# Mutating an antibody Fv against a DUF4406 protein

The target was a DUF4406 domain-containing protein from Burkholderiaceae.

Target sequence: MRICLVGPLPDIAKVDASLFDGEAARLREFGFTVINPAEIDPDGTKSWRDRMRAHIEQIVTCDAVALLPGWERCRAAPLMHHIAATLNLWIFTVDELVDMQRKTAACS

Starting Fv, numbered sequentially along each chain: VH: EVKLLESGPGLVQPSQTLSLTCTVSGFSLTDYAVSWVRQPPGKGLEWIAAITHDGFKFYNSALKSRLSINRDTSKSQVFLKMNSLQTEDTAIYFCTRLDRRNGFDYWGPGTMVTVSS VL: DIQMTQSPPSLSASLGDKVTITCQASQDVYNTLAWYQQKPGKAPRQLIRYTSELALGTPSRFSGSGSGRDFSFSISNVASEDIASYYCLQYNLPNTFGAGTKLEIK

Structure prediction before any mutation:
Amino acid sequence: MRICLVGPLPDIAKVDASLFDGEAARLREFGFTVINPAEIDPDGTKSWRDRMRAHIEQIVTCDAVALLPGWERCRAAPLMHHIAATLNLWIFTVDELVDMQRKTAACS
Amino acid sequence: EVKLLESGPGLVQPSQTLSLTCTVSGFSLTDYAVSWVRQPPGKGLEWIAAITHDGFKFYNSALKSRLSINRDTSKSQVFLKMNSLQTEDTAIYFCTRLDRRNGFDYWGPGTMVTVSS
Amino acid sequence: DIQMTQSPPSLSASLGDKVTITCQASQDVYNTLAWYQQKPGKAPRQLIRYTSELALGTPSRFSGSGSGRDFSFSISNVASEDIASYYCLQYNLPNTFGAGTKLEIK
């Protein structure tokens, strides 16, 4: 399952990319292929237009999005969420996915 | 024509493991998710588990410790195992096709499982 | 898991009435909300999908609406064949059914 993280990315100032990197690592431990938005333009050299184009190019290849807390409060993430809904992608929170994938002593 | 058909043991004893098979036709398991849903006699519908088009598994959190869902895409079959059966697991078990847009659009007729000593 | 609160648990109507059943989700379900009719001894039948779309063969007197967390299902001109249990389903994963509504004719 290819999953795009959708969370609060700033237009102007760098946000703590370590949040995205940490959540990507959590999901990758369960075997998901994770598209991490913080990895698209790590040096911050792309224009807003080019960053958004790169995000859109990645999300259209995904099966699902995983929402980070605070995603509603920036310009990019609500648009990515709308694209995901329009493409009928699965929509999760990161915590939901992690909780659903935790191993239990189910099969003996 | 899309069809789903459940098969299972009918009667099982407490503490045994339930094994159910859903055989599908008219669509590929690599294109659609399949869910298992159960209904105790006279009660509501309860989702149990799903397996996605690419093989990822999702379980009802209350039942997760006893469940295993698997598939064989070449045989168009989805399998459900439930360990440590109890009398409250007595229900009709349905398999259904899950589409992200359309929900549960096709259902099997269901198979009755009675857990009784 | 997402909680689905379906109301009312039972409903009594006269022929020709309009009835309304509601479902509330504990979080946004992104319009992935369907409504099912079930008669005794039968598999559920989908009536409404994606909040408001009629499934194939659903009579137009059935309707669905809502968004976000709050959803409604209505039957106009209730007929005797509408005696059944009705369930909402949110079908993002993990899936969750409402507890159901029994419709009776008085």
């Amino acid at each position: 399952m290819r999953i795009c993280l959708v969370g609060p990315l700033p237009d102007i100032a760098k946000v703590d990319a370590s949040l995205f990197d940490g959540e990507a690592a959590r999901l990758r431990e369960f075997g998901f292929t994770v598209i991490n938005p913080a990895e698209i333009d790590p040096d911050g050299t792309k224009s807003w237009r080019d960053r958004m184009r790169a995000h859109i190019e990645q999300i259209v290849t995904c099966d699902a999005v995983a929402l980070l807390p605070g995603w509603e409060r920036c310009r990019a993430a609500p648009l990515m969420h709308h694209i995901a809904a329009t493409l009928n992608l699965w929509i999760f929170t990161v915590d939901e996915l992690v909780d659903m994938q935790r191993k239990t002593a189910a099969c003996s | 024509e899309v069809k789903l058909l459940e098969s299972g043991p009918g009667l099982v004893q407490p503490s045994q493991t339930l094994s159910l098979t859903c055989t599908v036709s008219g669509f590929s398991l690599t294109d659609y998710a399949v869910s298992w849903v159960r209904q105790p006699p006279g009660k509501g519908l309860e989702w149990i588990a799903a397996i996605t088009h690419d093989g990822f598994k999702f379980y009802n959190s209350a039942l997760k410790s006893r469940l295993s869902i698997n598939r064989d895409t070449s045989k168009s079959q989805v399998f459900l195992k439930m360990n440590s059966l109890q009398t409250e697991d007595t229900a009709i078990y349905f398999c259904t096709r899950l589409d992200r847009r359309n929900g549960f659009d096709y259902w099997g007729p269901g198979t009755m499982v009675t857990v009784s000593s | 898991d997402i909680q689905m609160t379906q109301s009312p648990p039972s409903l009594s109507a006269s022929l020709g009435d309009k009835v309304t059943i509601t479902c509330q989700a504990s979080q946004d379900v992104y319009n992935t909300l369907a409504w099912y009719q079930q008669k005794p001894g039968k598999a559920p039948r989908q009536l409404i999908r994606y909040t408001s779309e009629l499934a194939l063969g659903t009579p137009s007197r059935f309707s669905g609406s809502g968004s976000g967390r709050d959803f409604s299902f209505s039957i106009s001109n209730v007929a005797s064949e509408d005696i059944a249990s009705y369930y909402c389903l949110q079908y993002n994963l993990p899936n969750t059914f409402g507890a159901g509504t029994k419709l009776e004719i008085k």

All structures and effects on binding described here were computed predictions, not measurements.

## Design 1: VH Phe56 to Met, VL Tyr30 to Ser

The first mutations replaced two rings: VH Phe56 in CDR-H2, which lay against target Met1, Gly31 and Phe32, and VL Tyr30 in CDR-L1, which met target His81 and Ile91. Predicted affinity decreased, and the starting Fv was kept.

VH Met56 reached target Gln101 but lost Gly31, and VH Phe58 lost target Met1. VL Ser30 only grazed the tyrosine's partners. A flexible methionine may have covered its patch less well than a flat ring, although either mutation could have been responsible.

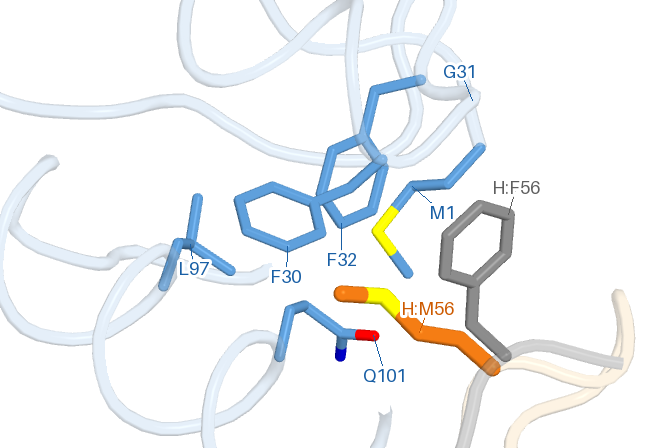
VH Phe56 (gray) to Met (orange), with target residues including Met1, Gly31 and Phe32 in blue. Dashes in these pictures mark polar contacts in a single prediction; some don't hold up in repeat predictions, and the text doesn't count them.

## Design 2: VH His53 to Glu, VH Arg100 to Leu

VH His53 just brushed target Asp63. VH Arg100, in CDR-H3, rested against target Asn88, Leu89 and Trp90 and hydrogen-bonded to the Leu89 backbone. With glutamate and leucine in their places, the design ranked far lower and was discarded.

No reliable complex was predicted. Leucine could not have made the side-chain hydrogen bond, and glutamate may have been repelled by target Asp63.

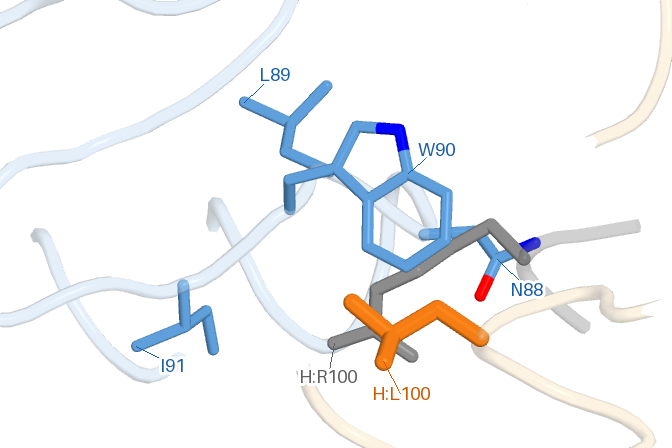
VH Arg100 to Leu, beside target Asn88, Leu89 and Trp90.

## Design 3: VH Arg100 to Gln, VL Pro94 to Arg

Here glutamine replaced VH Arg100 at the target's Asn88–Trp90 segment, and arginine replaced VL Pro94, a CDR-L3 residue touching target Met100. Predicted affinity was essentially unchanged, so the starting Fv remained the best design so far.

VH Gln100 kept target Asn88 and Trp90 but lost Leu89. VL Arg94 retained target Met100, formed a salt bridge with Asp99 and hydrogen-bonded to the Glu96 backbone. VH Arg101 gained a hydrogen bond to target Asn88, while VH Thr52 and Phe58 lost target Met1 and Phe92, respectively. Gains and losses may have cancelled.

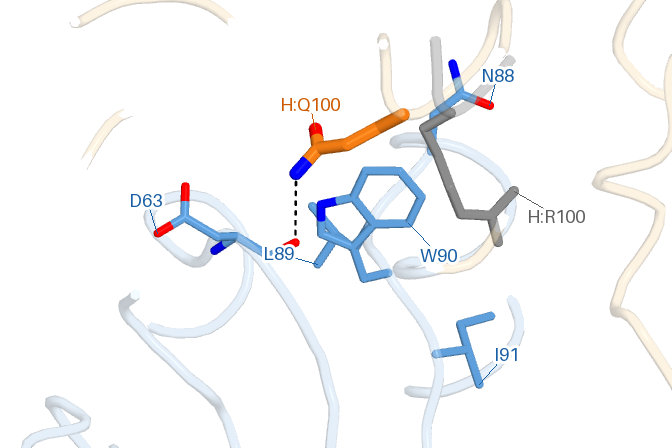
VH Arg100 to Gln, with target Asp63, Asn88, Leu89 and Trp90.

## Design 4: VH Phe56 to Tyr, VL Leu93 to Ala

VH Phe56 gained a hydroxyl at the target's Met1, Gly31 and Phe32 patch. VL Leu93, which sat against target Trp90 and Phe92, shrank to alanine. The pair was expected to hurt binding greatly and was dropped.

The binding pose became uncertain. Alanine probably left the two target rings poorly covered, and the hydroxyl may have fitted badly on a greasy surface.

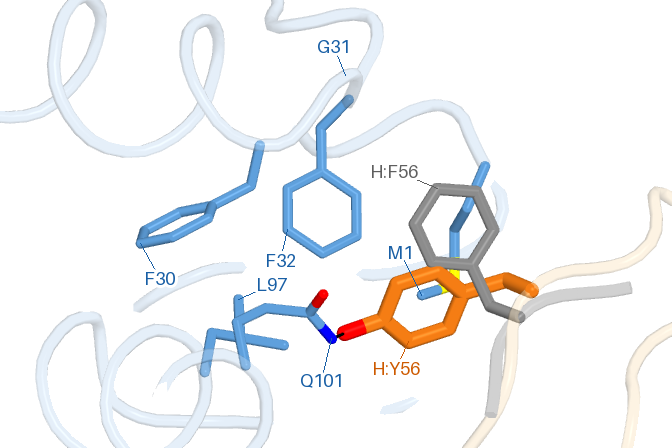
VH Phe56 to Tyr, near target Met1, Gly31 and Phe32.

## Design 5: VH Arg100 to Thr, VL Asn92 to Phe

Threonine replaced VH Arg100 beside target Asn88 to Trp90, and phenylalanine replaced VL Asn92, which hydrogen-bonded to the backbone of target Ile91. Predicted affinity fell sharply, and neither was kept.

There was no dependable pose to inspect. Threonine may have been too short to reach the target, and phenylalanine lacked an amide for bonding to a strand's backbone.

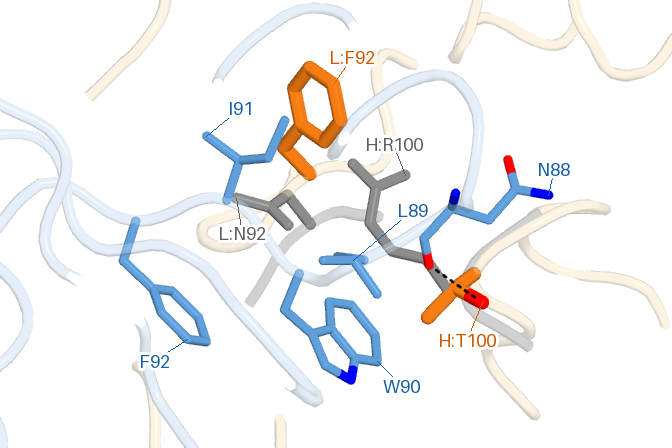
VH Arg100 to Thr and VL Asn92 to Phe, along target Asn88 to Phe92.

## Design 6: VH His53 to Tyr, VL Asn92 to Asp

VH His53, at the fringe of target Asp63, became tyrosine, while VL Asn92, the partner of the target's Ile91 backbone, became aspartate. This design ranked far below the starting Fv and was set aside.

It could not be placed on the target with confidence. Aspartate resembles asparagine in shape but cannot donate a side-chain hydrogen bond, which may have mattered here. The larger tyrosine could also have contributed.

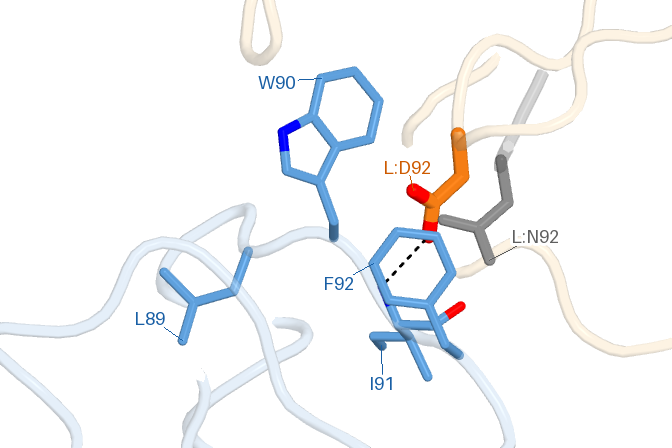
VL Asn92 to Asp, beside target Trp90, Ile91 and Phe92.

## Design 7: VH Phe58 to Tyr, VL Leu93 to Val

Tyrosine replaced VH Phe58, which nestled among target Met1, Phe92, Leu97 and Met100. Valine replaced VL Leu93 against target Trp90 and Phe92. The design ranked lower and was not carried forward.

Its pose was unresolved. Adding a hydroxyl among nonpolar residues or shortening the leucine could each have disturbed this hydrophobic cluster.

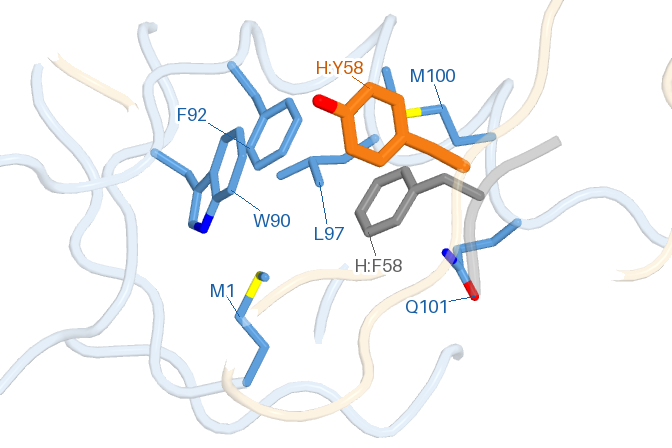
VH Phe58 to Tyr, among target Met1, Phe92, Leu97 and Met100.

## Design 8: VH Arg100 to Gln, VH Phe104 to Val, VL Thr32 to Leu

Of these three positions, only VH Arg100 had steady target contacts, with Asn88, Leu89 and Trp90. Predicted affinity increased, making this the best design so far and the basis for the next mutations.

VH Gln100 touched target Trp90 and hydrogen-bonded to the Asp63 backbone. The longer VL Leu32 reached target Asn88, whereas VH Val104 stayed out of contact. VL Tyr50 and Tyr91 gained hydrogen bonds to the target's Ala85 backbone and Trp90, respectively, although VH Thr52 lost target Met1. Closer seating of VL may have helped, but no single mutation could be credited.

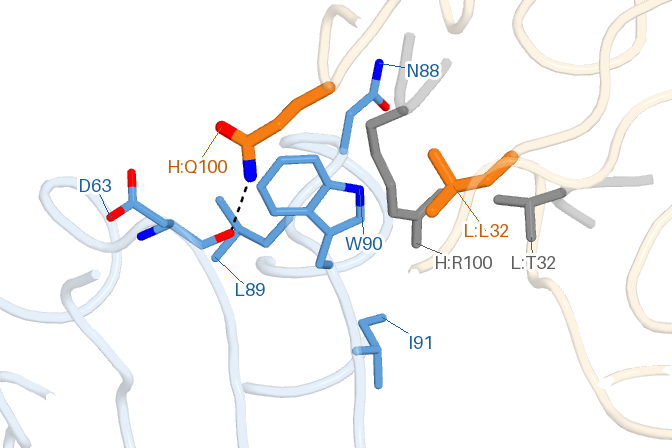
VH Arg100 to Gln and VL Thr32 to Leu, with target Asp63, Asn88 and Trp90.

## Design 9: VH Leu98 to Met, VL Tyr30 to Ala

VH Leu98, now only skimming target Trp90, became methionine. VL Tyr30, against target His81 and Ile91, became alanine. The combination ranked higher than design 8, and both mutations were retained.

VH Met98 still hardly met target Trp90, while VL Ala30 settled against Ala85 in a target helix. A methyl group may have suited that surface. The tyrosine was evidently dispensable here, which cast more suspicion on VH Met56 in design 1.

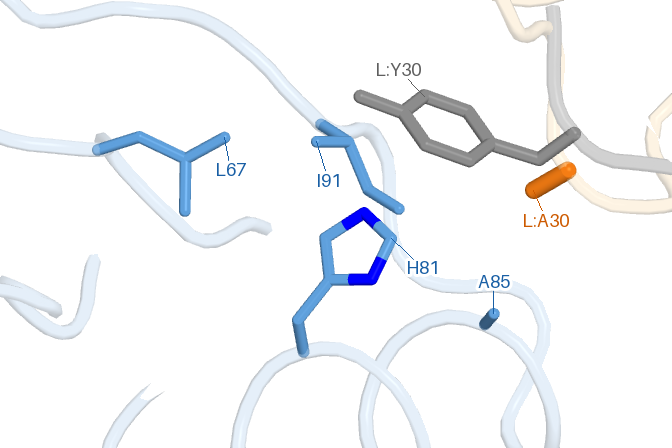
VL Tyr30 to Ala, near target His81, Ala85 and Ile91.

## Design 10: VH Asp54 to Met, VH Arg101 to Asn

VH Asp54 touched target Met1 and hydrogen-bonded to its backbone, despite the nearby negative charge of target Asp63. VH Arg101 made only glancing contact with target Asn88. Changing them to methionine and asparagine greatly decreased predicted affinity, so design 9 stood.

No trustworthy pose emerged. Losing the hydrogen bond may have cost more than removing the repulsion gained.

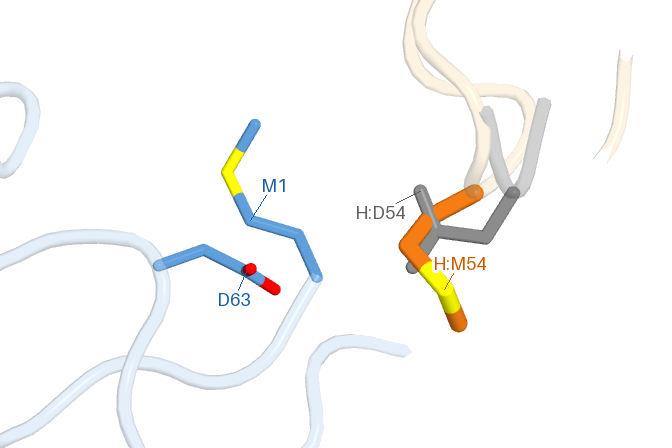
VH Asp54 to Met, laid onto the earlier design's pose beside target Met1 and Asp63.

## Design 11: VH Phe56 to Leu, VL Tyr50 to Phe

Leucine replaced VH Phe56 over target Met1, Gly31 and Phe32. Phenylalanine replaced VL Tyr50 in CDR-L2, which lay against target Asn88 and by now hydrogen-bonded to both it and the Thr86 backbone. These mutations were expected to hurt and were not adopted.

VH Leu56 missed target Gly31, as methionine had. VL Phe50 still touched target Asn88 but, lacking the hydroxyl, made neither hydrogen bond. VH Gln100 also lost target Asp63. Any of these losses could have contributed.

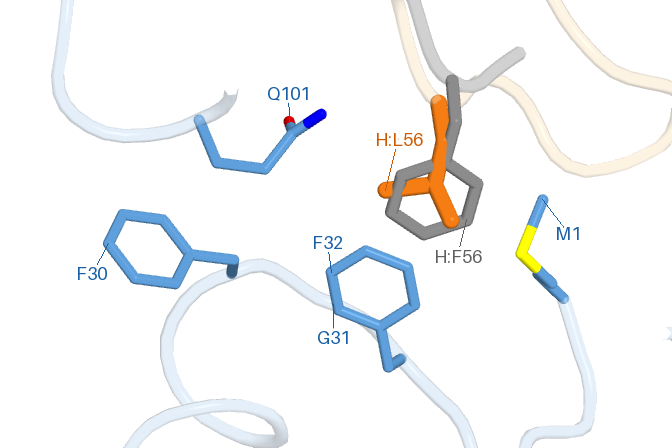
VH Phe56 to Leu, facing target Met1, Gly31 and Phe32.

## Design 12: VH Phe56 to Met, VL Asn31 to Asp, VL Leu93 to Phe

VH Phe56 covered target Met1, Gly31 and Phe32, VL Asn31 had no lasting contact, and VL Leu93 met target Trp90 and Phe92. The triple mutant ranked far below design 9 and was abandoned.

VH Met56 held only target Phe32, again suggesting that this patch preferred phenylalanine. VL Asp31 remained out of contact and VL Phe93 kept the leucine's partners, so the contacts did not reveal their share of the decline.

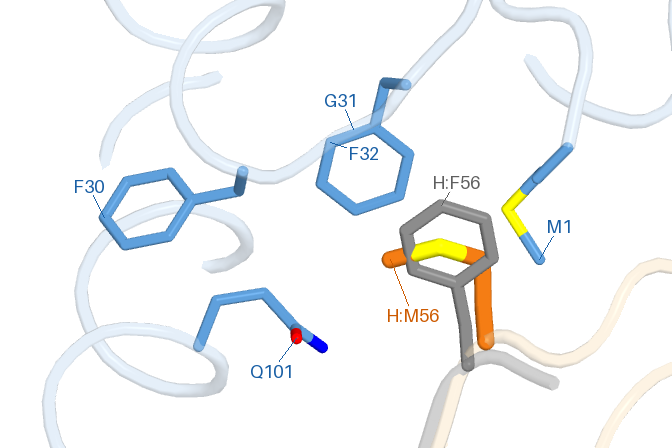
VH Phe56 to Met, with target Met1, Gly31 and Phe32.

## Design 13: VH Arg101 to Asn, VL Tyr50 to Thr, VL Asn92 to Leu

VH Arg101 grazed target Asn88, VL Tyr50 hydrogen-bonded to target Asn88 and the Thr86 backbone, and VL Asn92 bonded to the target's Ile91 backbone. With all three replaced, predicted affinity dropped steeply, leaving design 9 in place.

The predicted arrangement was unreliable. Threonine probably lacked the tyrosine's reach, and leucine had no polar group to substitute for the amide.

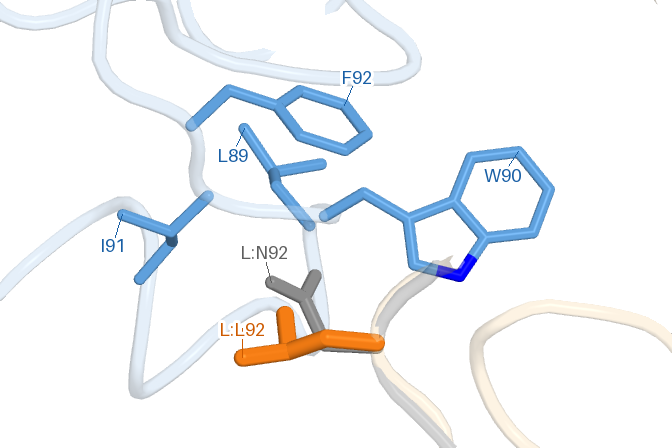
VL Asn92 to Leu, laid onto the earlier design's pose near target Trp90, Ile91 and Phe92.

## Design 14: VH Asp54 to Glu, VL Ala30 to Arg, VL Leu32 to Ala

These mutations lengthened VH Asp54 at target Met1, enlarged VL Ala30 at target Ala85 and trimmed VL Leu32 at target Asn88. Together they were expected to hurt substantially, and none was kept.

Without a credible pose, the causes were uncertain. Glutamate may have misplaced the carboxylate, arginine may have fitted the helix poorly, and alanine probably fell short of target Asn88.

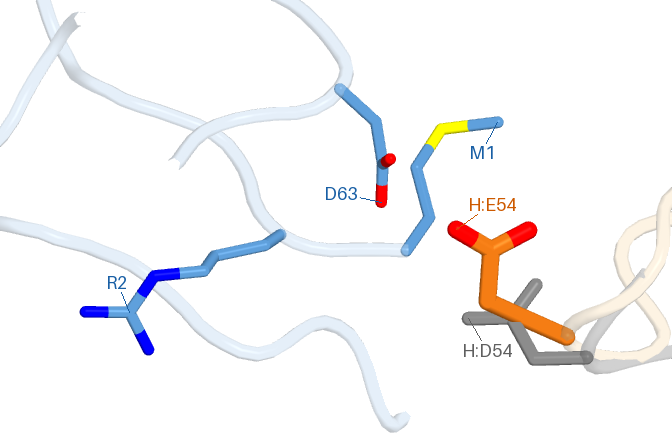
VH Asp54 to Glu, laid onto the earlier design's pose with target Met1, Arg2 and Asp63.

## Design 15: VL Asp28 to Ser, VL Val29 to Leu

Neither VL Asp28 nor VL Val29, both in CDR-L1, touched the target consistently. Changing them to serine and leucine increased predicted affinity over design 9, giving a new best design so far.

The new residues made no steady contacts either, and VH Lys64 lost its contact with target Lys103. The contacts did not explain the gain, which may have come from altered loop shape or charge.

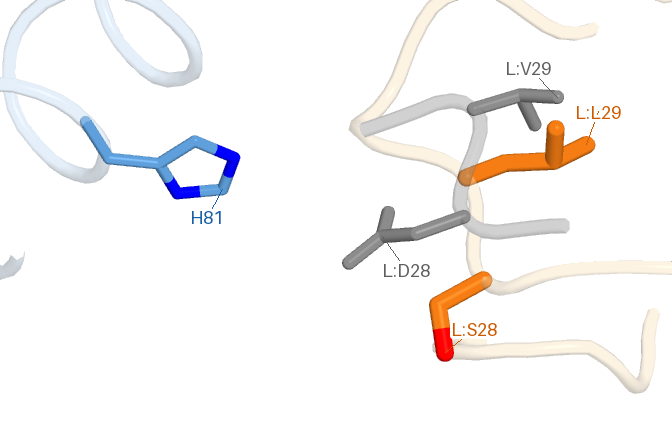
VL Asp28 to Ser and VL Val29 to Leu, shown with target His81.

## Design 16: VH Asp54 to Tyr, VH Phe58 to Met

Tyrosine replaced VH Asp54, the partner of the target's Met1 backbone, and methionine replaced VH Phe58, then against target Met1, Leu97 and Met100. The design ranked far lower than design 15 and was dropped.

No well-defined complex resulted. Both mutations bordered target Met1, and they may have spoiled its hydrogen bonding and hydrophobic packing together.

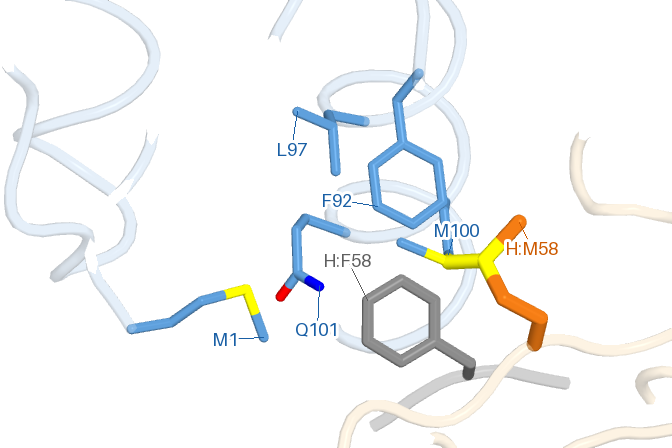
VH Phe58 to Met, among target Met1, Leu97 and Met100.

## What the predictions favored

Design 15 was the best overall, ranking far above the starting Fv with a confidently predicted interface. It carried VH Leu98 to Met, Arg100 to Gln and Phe104 to Val, together with VL Asp28 to Ser, Val29 to Leu, Tyr30 to Ala and Thr32 to Leu.

Final sequence: VH: EVKLLESGPGLVQPSQTLSLTCTVSGFSLTDYAVSWVRQPPGKGLEWIAAITHDGFKFYNSALKSRLSINRDTSKSQVFLKMNSLQTEDTAIYFCTRMDQRNGVDYWGPGTMVTVSS VL: DIQMTQSPPSLSASLGDKVTITCQASQSLANLLAWYQQKPGKAPRQLIRYTSELALGTPSRFSGSGSGRDFSFSISNVASEDIASYYCLQYNLPNTFGAGTKLEIK

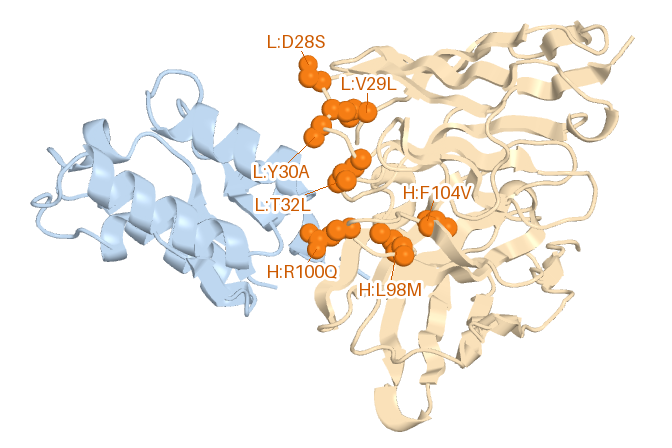
The final complex, with the target in pale blue, the Fv in pale orange and the mutated side chains as orange spheres.

Because mutations were always combined, preferences at single positions remained inferences. Around target Met1, the predictions favored phenylalanines at VH 56 and 58, which also covered the target's Gly31–Phe32 loop and helical Leu97 and Met100. They favored a short aspartate at VH 54 for bonding to the Met1 backbone.

Along the target's Trp90–Phe92 strand, the preferred partners were leucine at VL 93 for the aromatic rings and an amide at VL 92 for the backbone. Polar glutamine at VH 100 bridged target Trp90 and Asp63. Target Asn88 was well served by VL Leu32 and the hydroxyl-bearing VL Tyr50, and target Ala85 by the small VL Ala30.

The predictions argued against stripping these polar groups, shrinking VL Leu93 or replacing either CDR-H2 phenylalanine, even with tyrosine. Every design that changed VH Asp54, Phe56 or Phe58, or VL Tyr50, Asn92 or Leu93, ranked lower.